User: What surface does this minibinder cover on its target, an archaeal DUF424 family protein?

Target: MQKEKFIAWLKQFSHPVGHTIAACDLPLLGRTLTLNSNGKEISVNAGFYGGKKVTKDELIFHLKRGDFLNLIGQEVVTTAEEIGAAHKESKVFLSSENDEEVPHVQVYKMKI

Starting binder: QKKFSYKSSKRIYIRILKKLIKNLEKKGIDEDTPKKKAKEFIEFLEENKDISEEKIAILFEKLIAELNMINPEFHQIFLEVLEEEAEQ

Here is the predicted structure of the unmutated complex.
Amino acid sequence: MQKEKFIAWLKQFSHPVGHTIAACDLPLLGRTLTLNSNGKEISVNAGFYGGKKVTKDELIFHLKRGDFLNLIGQEVVTTAEEIGAAHKESKVFLSSENDEEVPHVQVYKMKI
Amino acid sequence: QKKFSYKSSKRIYIRILKKLIKNLEKKGIDEDTPKKKAKEFIEFLEENKDISEEKIAILFEKLIAELNMINPEFHQIFLEVLEEEAEQ
């Protein structure tokens, strides 16, 4: 099967303790969302999420190898849950201007 | 699931949160909400002796996600704390 379609923006950051994978659904880059728990406006910052476009297979590759994951959007979060990289219960929710629900999860693969 | 992780998980989470609070103060991050939430989580862990390691991990991840959404710099500060903890 051909996996030619891009589904997400992805950026990698290297640190002494590991790699951070920041990814968001393609339509979300640069948008302003609202955190449901406190109403704070959150920008899907291109400097943090806006690296390269990735296919689903490329996204999965990075999700499995990343030590810390920071994911925004239904596509990227659902993918992480499907492969067991993120717990469904760890999600928090953001809202778009149209009251669309946008999941967000941060994973810390702790080895301590 | 690791059987010794009770000793390393709950106490390690509290240790990590205390280091996070310290590093927030050192960096001159003046927002009180992240420190308050971290202190409340420590109190919660100290008061709830029967909470499972899995539940602690889930609640901790939700806390860190919320803190990072408040201030993106917290991610880097948190990674520095993890580095300090790993050097034990």

Model: It covers a patch of strands carrying the target's I42, F68, H104, Q106 and Y108, bordered by helical E89 and S90 and by loops bearing V17, M110 and I112. The binder's third and fourth helices make most of the contacts. All structures and binding changes here are a model's predictions for each variant, not measurements.

User: What do S8K and M69F do in the first round?

Model: The binder's S8, in helix 1, grazes target I112, while M69, in helix 3, rests against I42 and H104. The variant is expected to be a stronger binder, and both substitutions carry forward. K8 finds no lasting partner, whereas F69 adds target L35 and L94. Fuller coverage of this mostly hydrophobic patch may help, though neither substitution is tested alone.

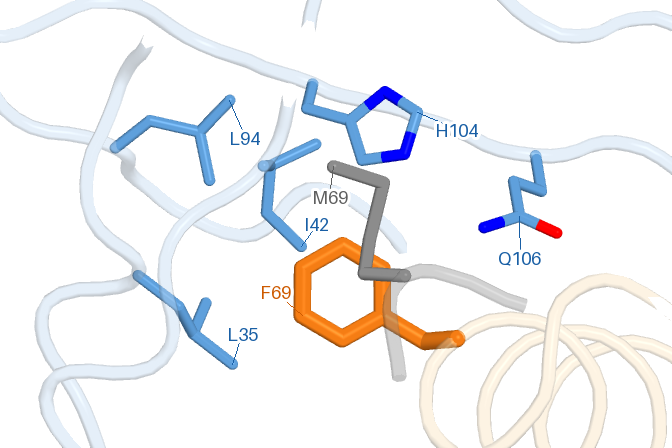
M69F near target L35, I42, L94 and H104, with the old side chain gray, the new one orange and target residues blue. Dashes in these pictures mark polar contacts in a single prediction; some don't hold up in repeat predictions, and the text doesn't count them.

User: What about adding I58Y, E61R and E83R?

Model: I58 lies against target H87, and E83 against P16 and V17. E61 touches target V107 and hydrogen-bonds to the backbone of Y108. This combination is far less likely to bind, by the model, and is dropped. No reliable bound arrangement emerges, so contacts cannot explain why.

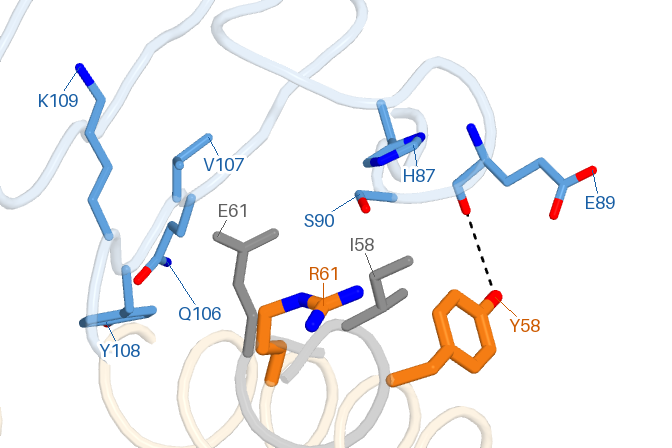
E61R and I58Y near target H87, E89, V107 and Y108.

User: How do E54K, F69L and E83D fare?

Model: E54 has no steady partner, F69 covers target L35, I42, L94 and H104, and E83 meets P16 and V17. The set is expected to reduce affinity and is not kept. L69 retains only I42 and H104, D83 loosens on its loop, and K54 just brushes target H87. The binder's E61 also loses its contacts, so the cost may be spread across the interface.

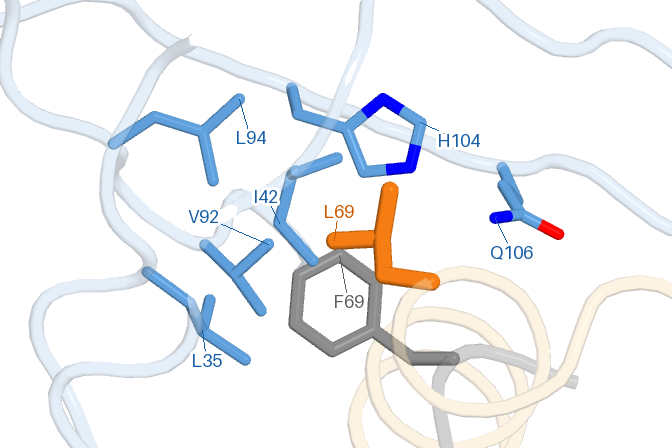
F69L near target L35, I42, L94 and H104.

User: And Y13S, E61L and L82F?

Model: Y13 grazes target M110, E61 bonds to the Y108 backbone, and L82 rests on F68. The variant is expected to be a weaker binder than the best design so far. Its placement is uncertain, but leucine's side chain cannot hydrogen-bond, which may contribute.

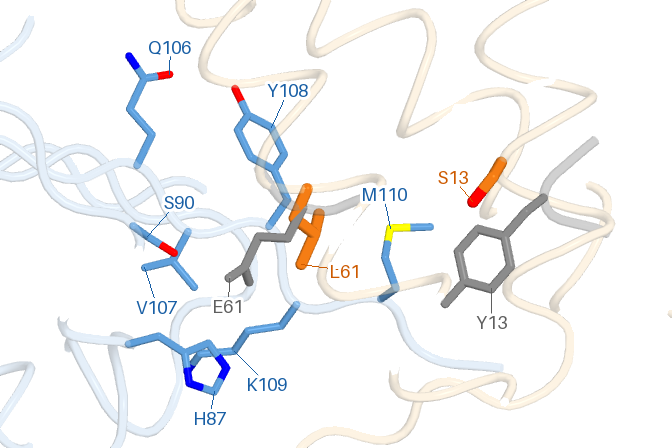
E61L and Y13S, laid onto the earlier design's pose, near target V107, Y108 and M110.

User: What does E61W do alone?

Model: It replaces that same glutamate beside target V107 and Y108, and is expected to reduce affinity sharply. The model finds no convincing fit. A bulky ring probably suits this spot against the target's backbone poorly.

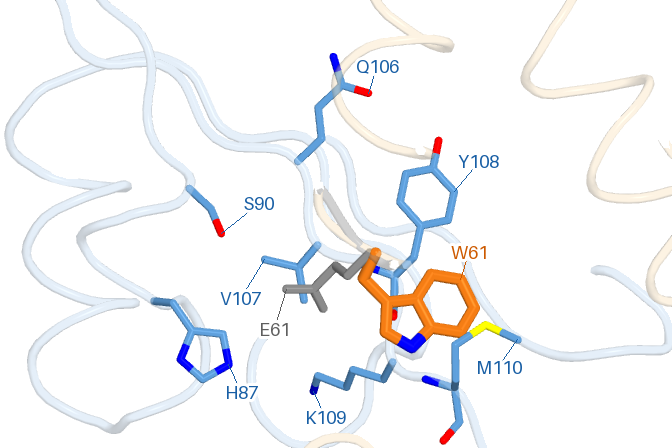
E61W, laid onto the earlier design's pose, near target Q106, V107 and Y108.

User: What about E61R with K62M?

Model: E61 holds the target's Y108 backbone, and K62 leans on its S90. The pair is less likely to bind, by the model, and is set aside. There is no dependable structure to inspect, though arginine may be too long for position 61.

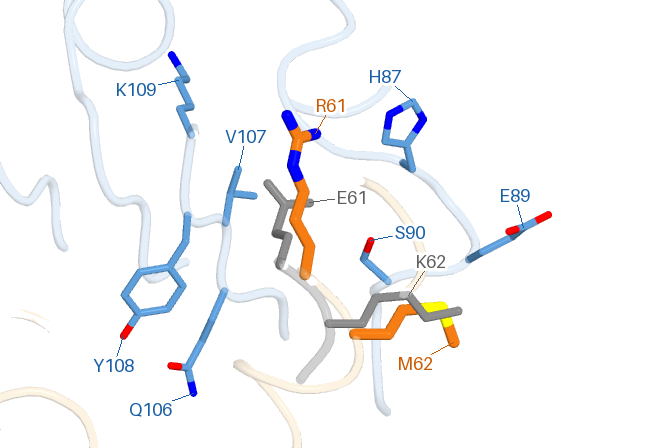
E61R and K62M near target S90, V107 and Y108.

User: How does a round with F60Y, H75Y and L79H go?

Model: F60 makes no steady target contact. In helix 4, H75 hydrogen-bonds to target T20, and L79 sits against H15 and F68. The variant is expected to be a weaker binder. Its position is unresolved, but a polar histidine might match the target's F68 less well than leucine does.

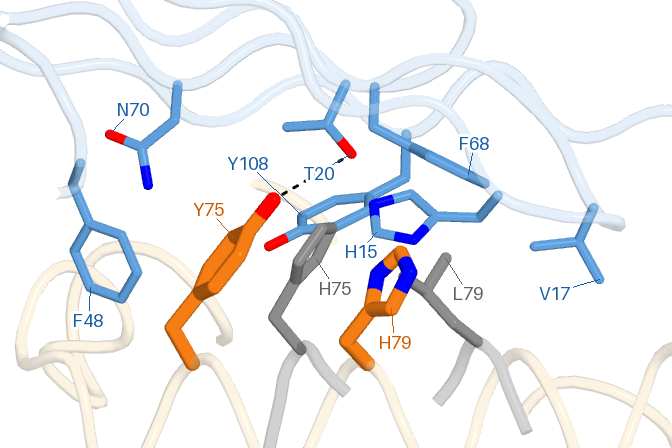
H75Y and L79H near target H15, T20 and F68.

User: And A65E by itself?

Model: The binder's A65 sits against target Q106. The substitution is expected to reduce affinity, so alanine stays. No clear binding mode is predicted; plausibly there is too little room for a longer, charged side chain.

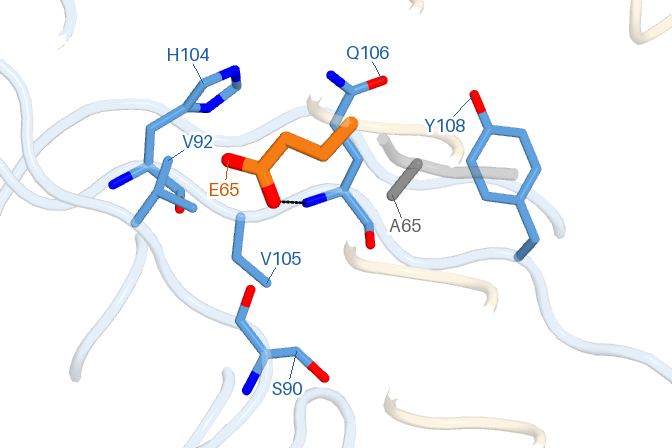
A65E near target V92, H104 and Q106.

User: What happens with E61N?

Model: E61 still touches target V107 and bonds to the Y108 backbone. With asparagine, the design is more likely to bind, by the model, and becomes the best design so far. N61 keeps the hydrogen bond, and the binder's F69 gains target V92. A shorter, neutral polar group seems to suit this stretch of backbone.

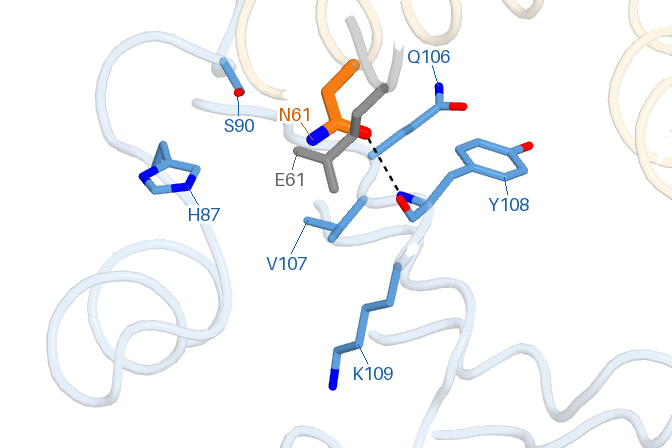
E61N near target Q106, V107 and Y108.

User: What does I12M do on that background?

Model: I12, in helix 1, contacts target I112. The variant is expected to be a weaker binder and is discarded. M12 only skims target M110, while the binder's Y13 loses I112 and its F69 backbone loses a hydrogen bond to target K40. Branched isoleucine may seat this edge better.

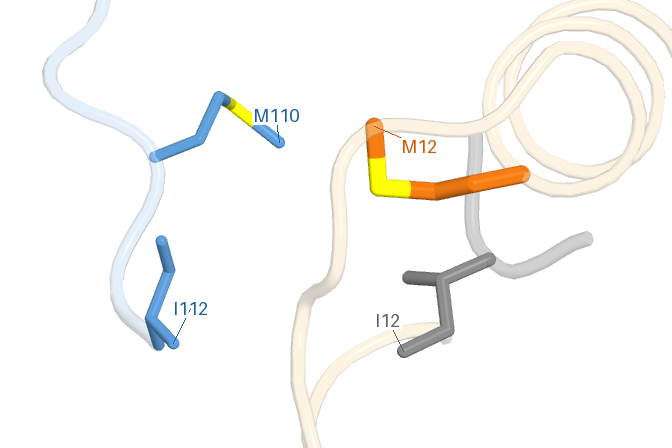
I12M near target M110 and I112.

User: What about F69L, H75E and E83K together?

Model: F69 contacts target L35, I42, V92 and H104, with a backbone hydrogen bond to K40. H75 bonds to target T20 and Y108, and E83 touches P16 and V17. The variant is expected to be a much stronger binder, and all three substitutions carry forward.

Here L69 keeps the ring's packing partners, unlike in the third round. E75 bonds to target Y108, and K83 rests on V17. The binder's I58 gains a backbone hydrogen bond to target S90, while the bonds to K40 disappear. These contacts do not readily explain so large a gain, but they suggest that leucine's fit depends on the rest of the design.

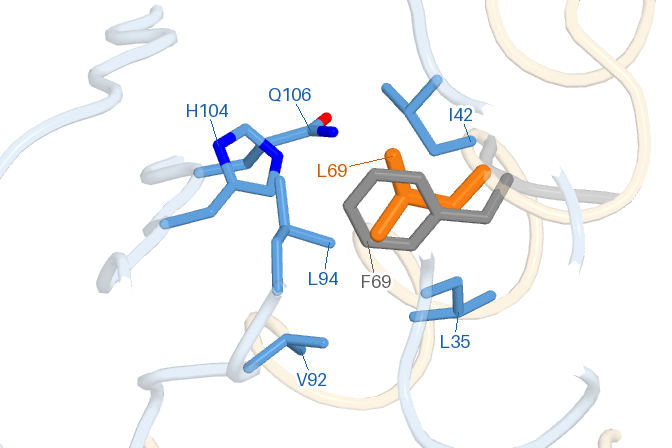
F69L near target L35, I42, V92 and H104.

User: How do L69M and L82D compare with that?

Model: L69 occupies the patch around target I42, and L82 lies on F68 and M110. The pair is expected to reduce affinity greatly. The complex is too uncertain to read, but putting a charge against those nonpolar residues at position 82 is a likely cost.

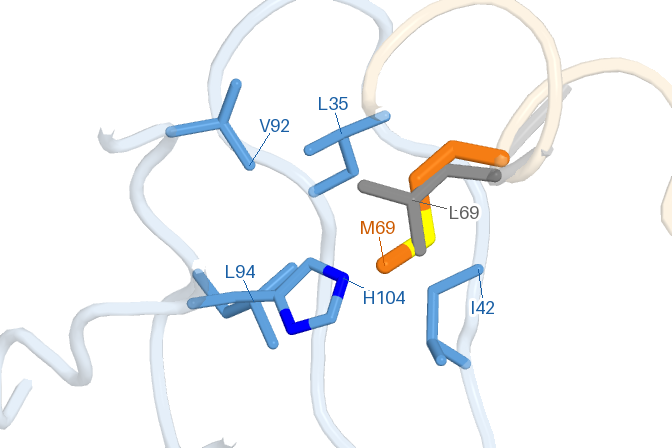
L69M near target L35, I42, V92 and H104.

User: And Y13F, A65H, E66Y and L82D?

Model: Y13 contacts target M110 and I112, A65 meets Q106, E66 grazes V92, and L82 covers F68 and M110. This variant is far less likely to bind, by the model, and has no settled placement. Crowding at 65 and charge at 82 would both fit earlier rounds, although neither is isolated here.

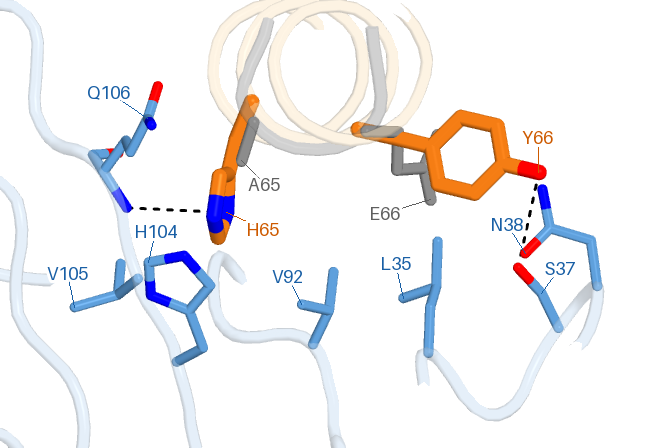
A65H and E66Y near target L35, V92 and Q106.

User: What comes of N61H and K62H?

Model: N61 touches target V107 and bonds to the Y108 backbone, while K62 rests on S90. The result is expected to be a much weaker binder. Yet H61 keeps those contacts and also packs against Y108, H62 adds target V92 and a bond to the K91 backbone, and the binder's E66 bonds to target S37. The contacts do not explain the loss, and show that touching more need not mean a better prediction.

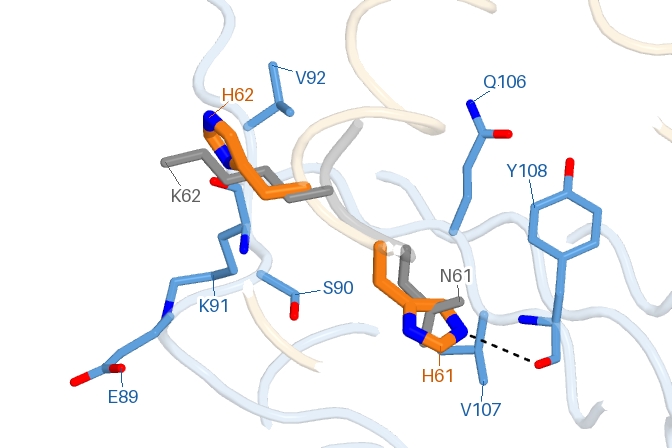
N61H and K62H near target S90, K91, V92 and Y108.

User: What about K62A, L69N and F78V?

Model: K62 meets target S90, L69 the patch around I42, and F78 the ring of Y108. Together the substitutions are expected to reduce affinity substantially. No trustworthy complex is predicted, but trimming two side chains and making position 69 polar could remove much of the nonpolar contact.

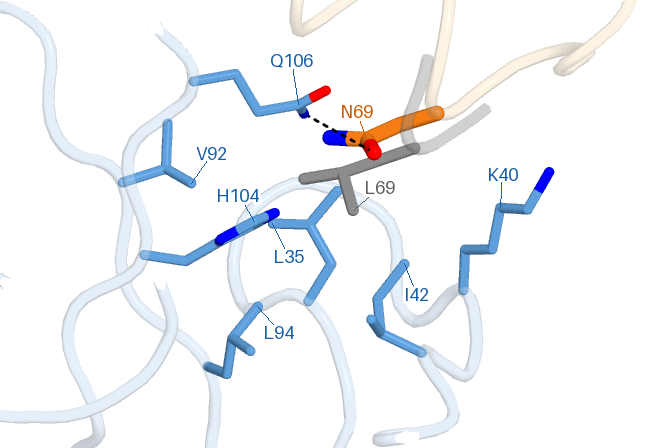
L69N near target L35, I42, V92 and H104.

User: How do Y13H and L82M fare?

Model: Y13 lies against target M110 and I112, and L82 against F68 and M110. The variant is far less likely to bind, by the model, than the best design so far. H13 only brushes M110, and M82 loses F68, although the binder's I16 picks up M110. Poorer coverage of this hydrophobic edge may be responsible.

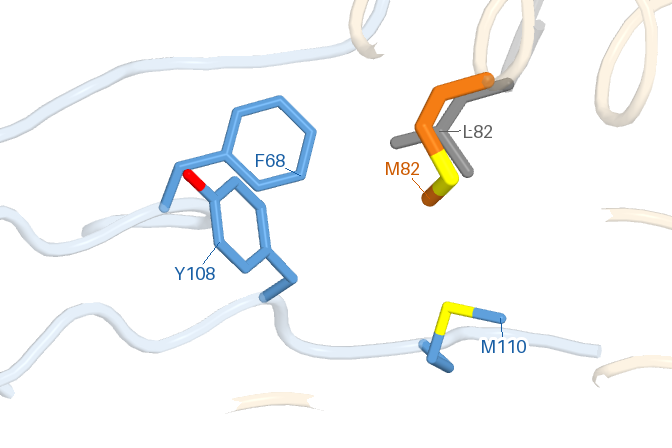
L82M near target F68, Y108 and M110.

User: And E66Y, N68S, F78L and K83D?

Model: E66 grazes target V92, the binder's N68 hydrogen-bonds to Q106 and Y108, F78 contacts Y108, and K83 touches V17. The set is expected to enhance affinity and is kept. Y66 reaches target L35, S68 retains the Q106 bond, and L78 and D83 keep their predecessors' partners. Elsewhere, N61 gains packing with target Q106, E75 a bond to N70, and L82 contact with Y108. Smaller residues at 68 and 78 may let the helices settle closer, but no single substitution can take the credit.

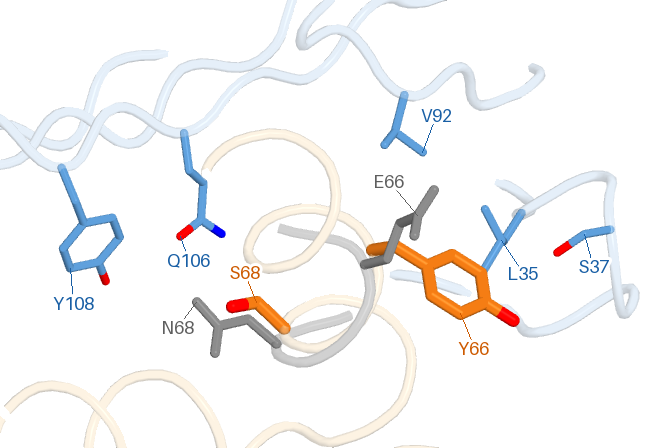
N68S and E66Y near target L35, V92, Q106 and Y108.

User: Which design is best overall?

Model: The one from that round: QKKFSYKKSKRIYIRILKKLIKNLEKKGIDEDTPKKKAKEFIEFLEENKDISEEKIAILFNKLIAYLSLINPEFEQILLEVLDEEAEQ

It carries S8K, E61N, E66Y, N68S, M69L, H75E, F78L and E83D. It is expected to be a much stronger binder than the starting design, and its interface is predicted with confidence.

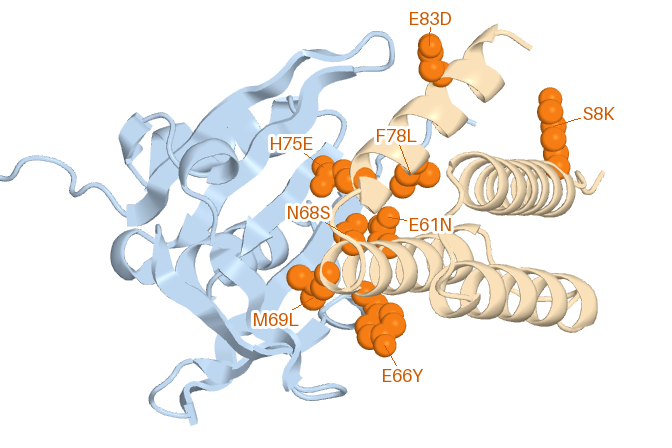
The final complex, with the target pale blue, the binder pale orange and side chains that differ from the start as orange spheres.

User: So what does this target want from a binder?

Model: The predictions favor compact side chains along the target's Q106 to Y108 strand. The clearest evidence, from single substitutions, supports asparagine at binder position 61 for the Y108 backbone hydrogen bond and alanine at 65 against Q106. At the edge, isoleucine is favored over methionine at 12.

Combined substitutions give less certain support for hydrophobic packing on either side. The binder's L69 covers target L35, I42 and H104, with Y66 alongside, while its L78, L79 and L82 cover the region around target F68, Y108 and M110, and its Y13 also meets M110. Polar S68 and E75 supply hydrogen bonds to target Q106 and N70. Position 83 appears to accept either charge.

The predictions disfavor bulky residues at binder positions 61 and 65, and combinations that replace K62, put polar or charged groups at 69, 79 or 82, or otherwise give up leucine at 82.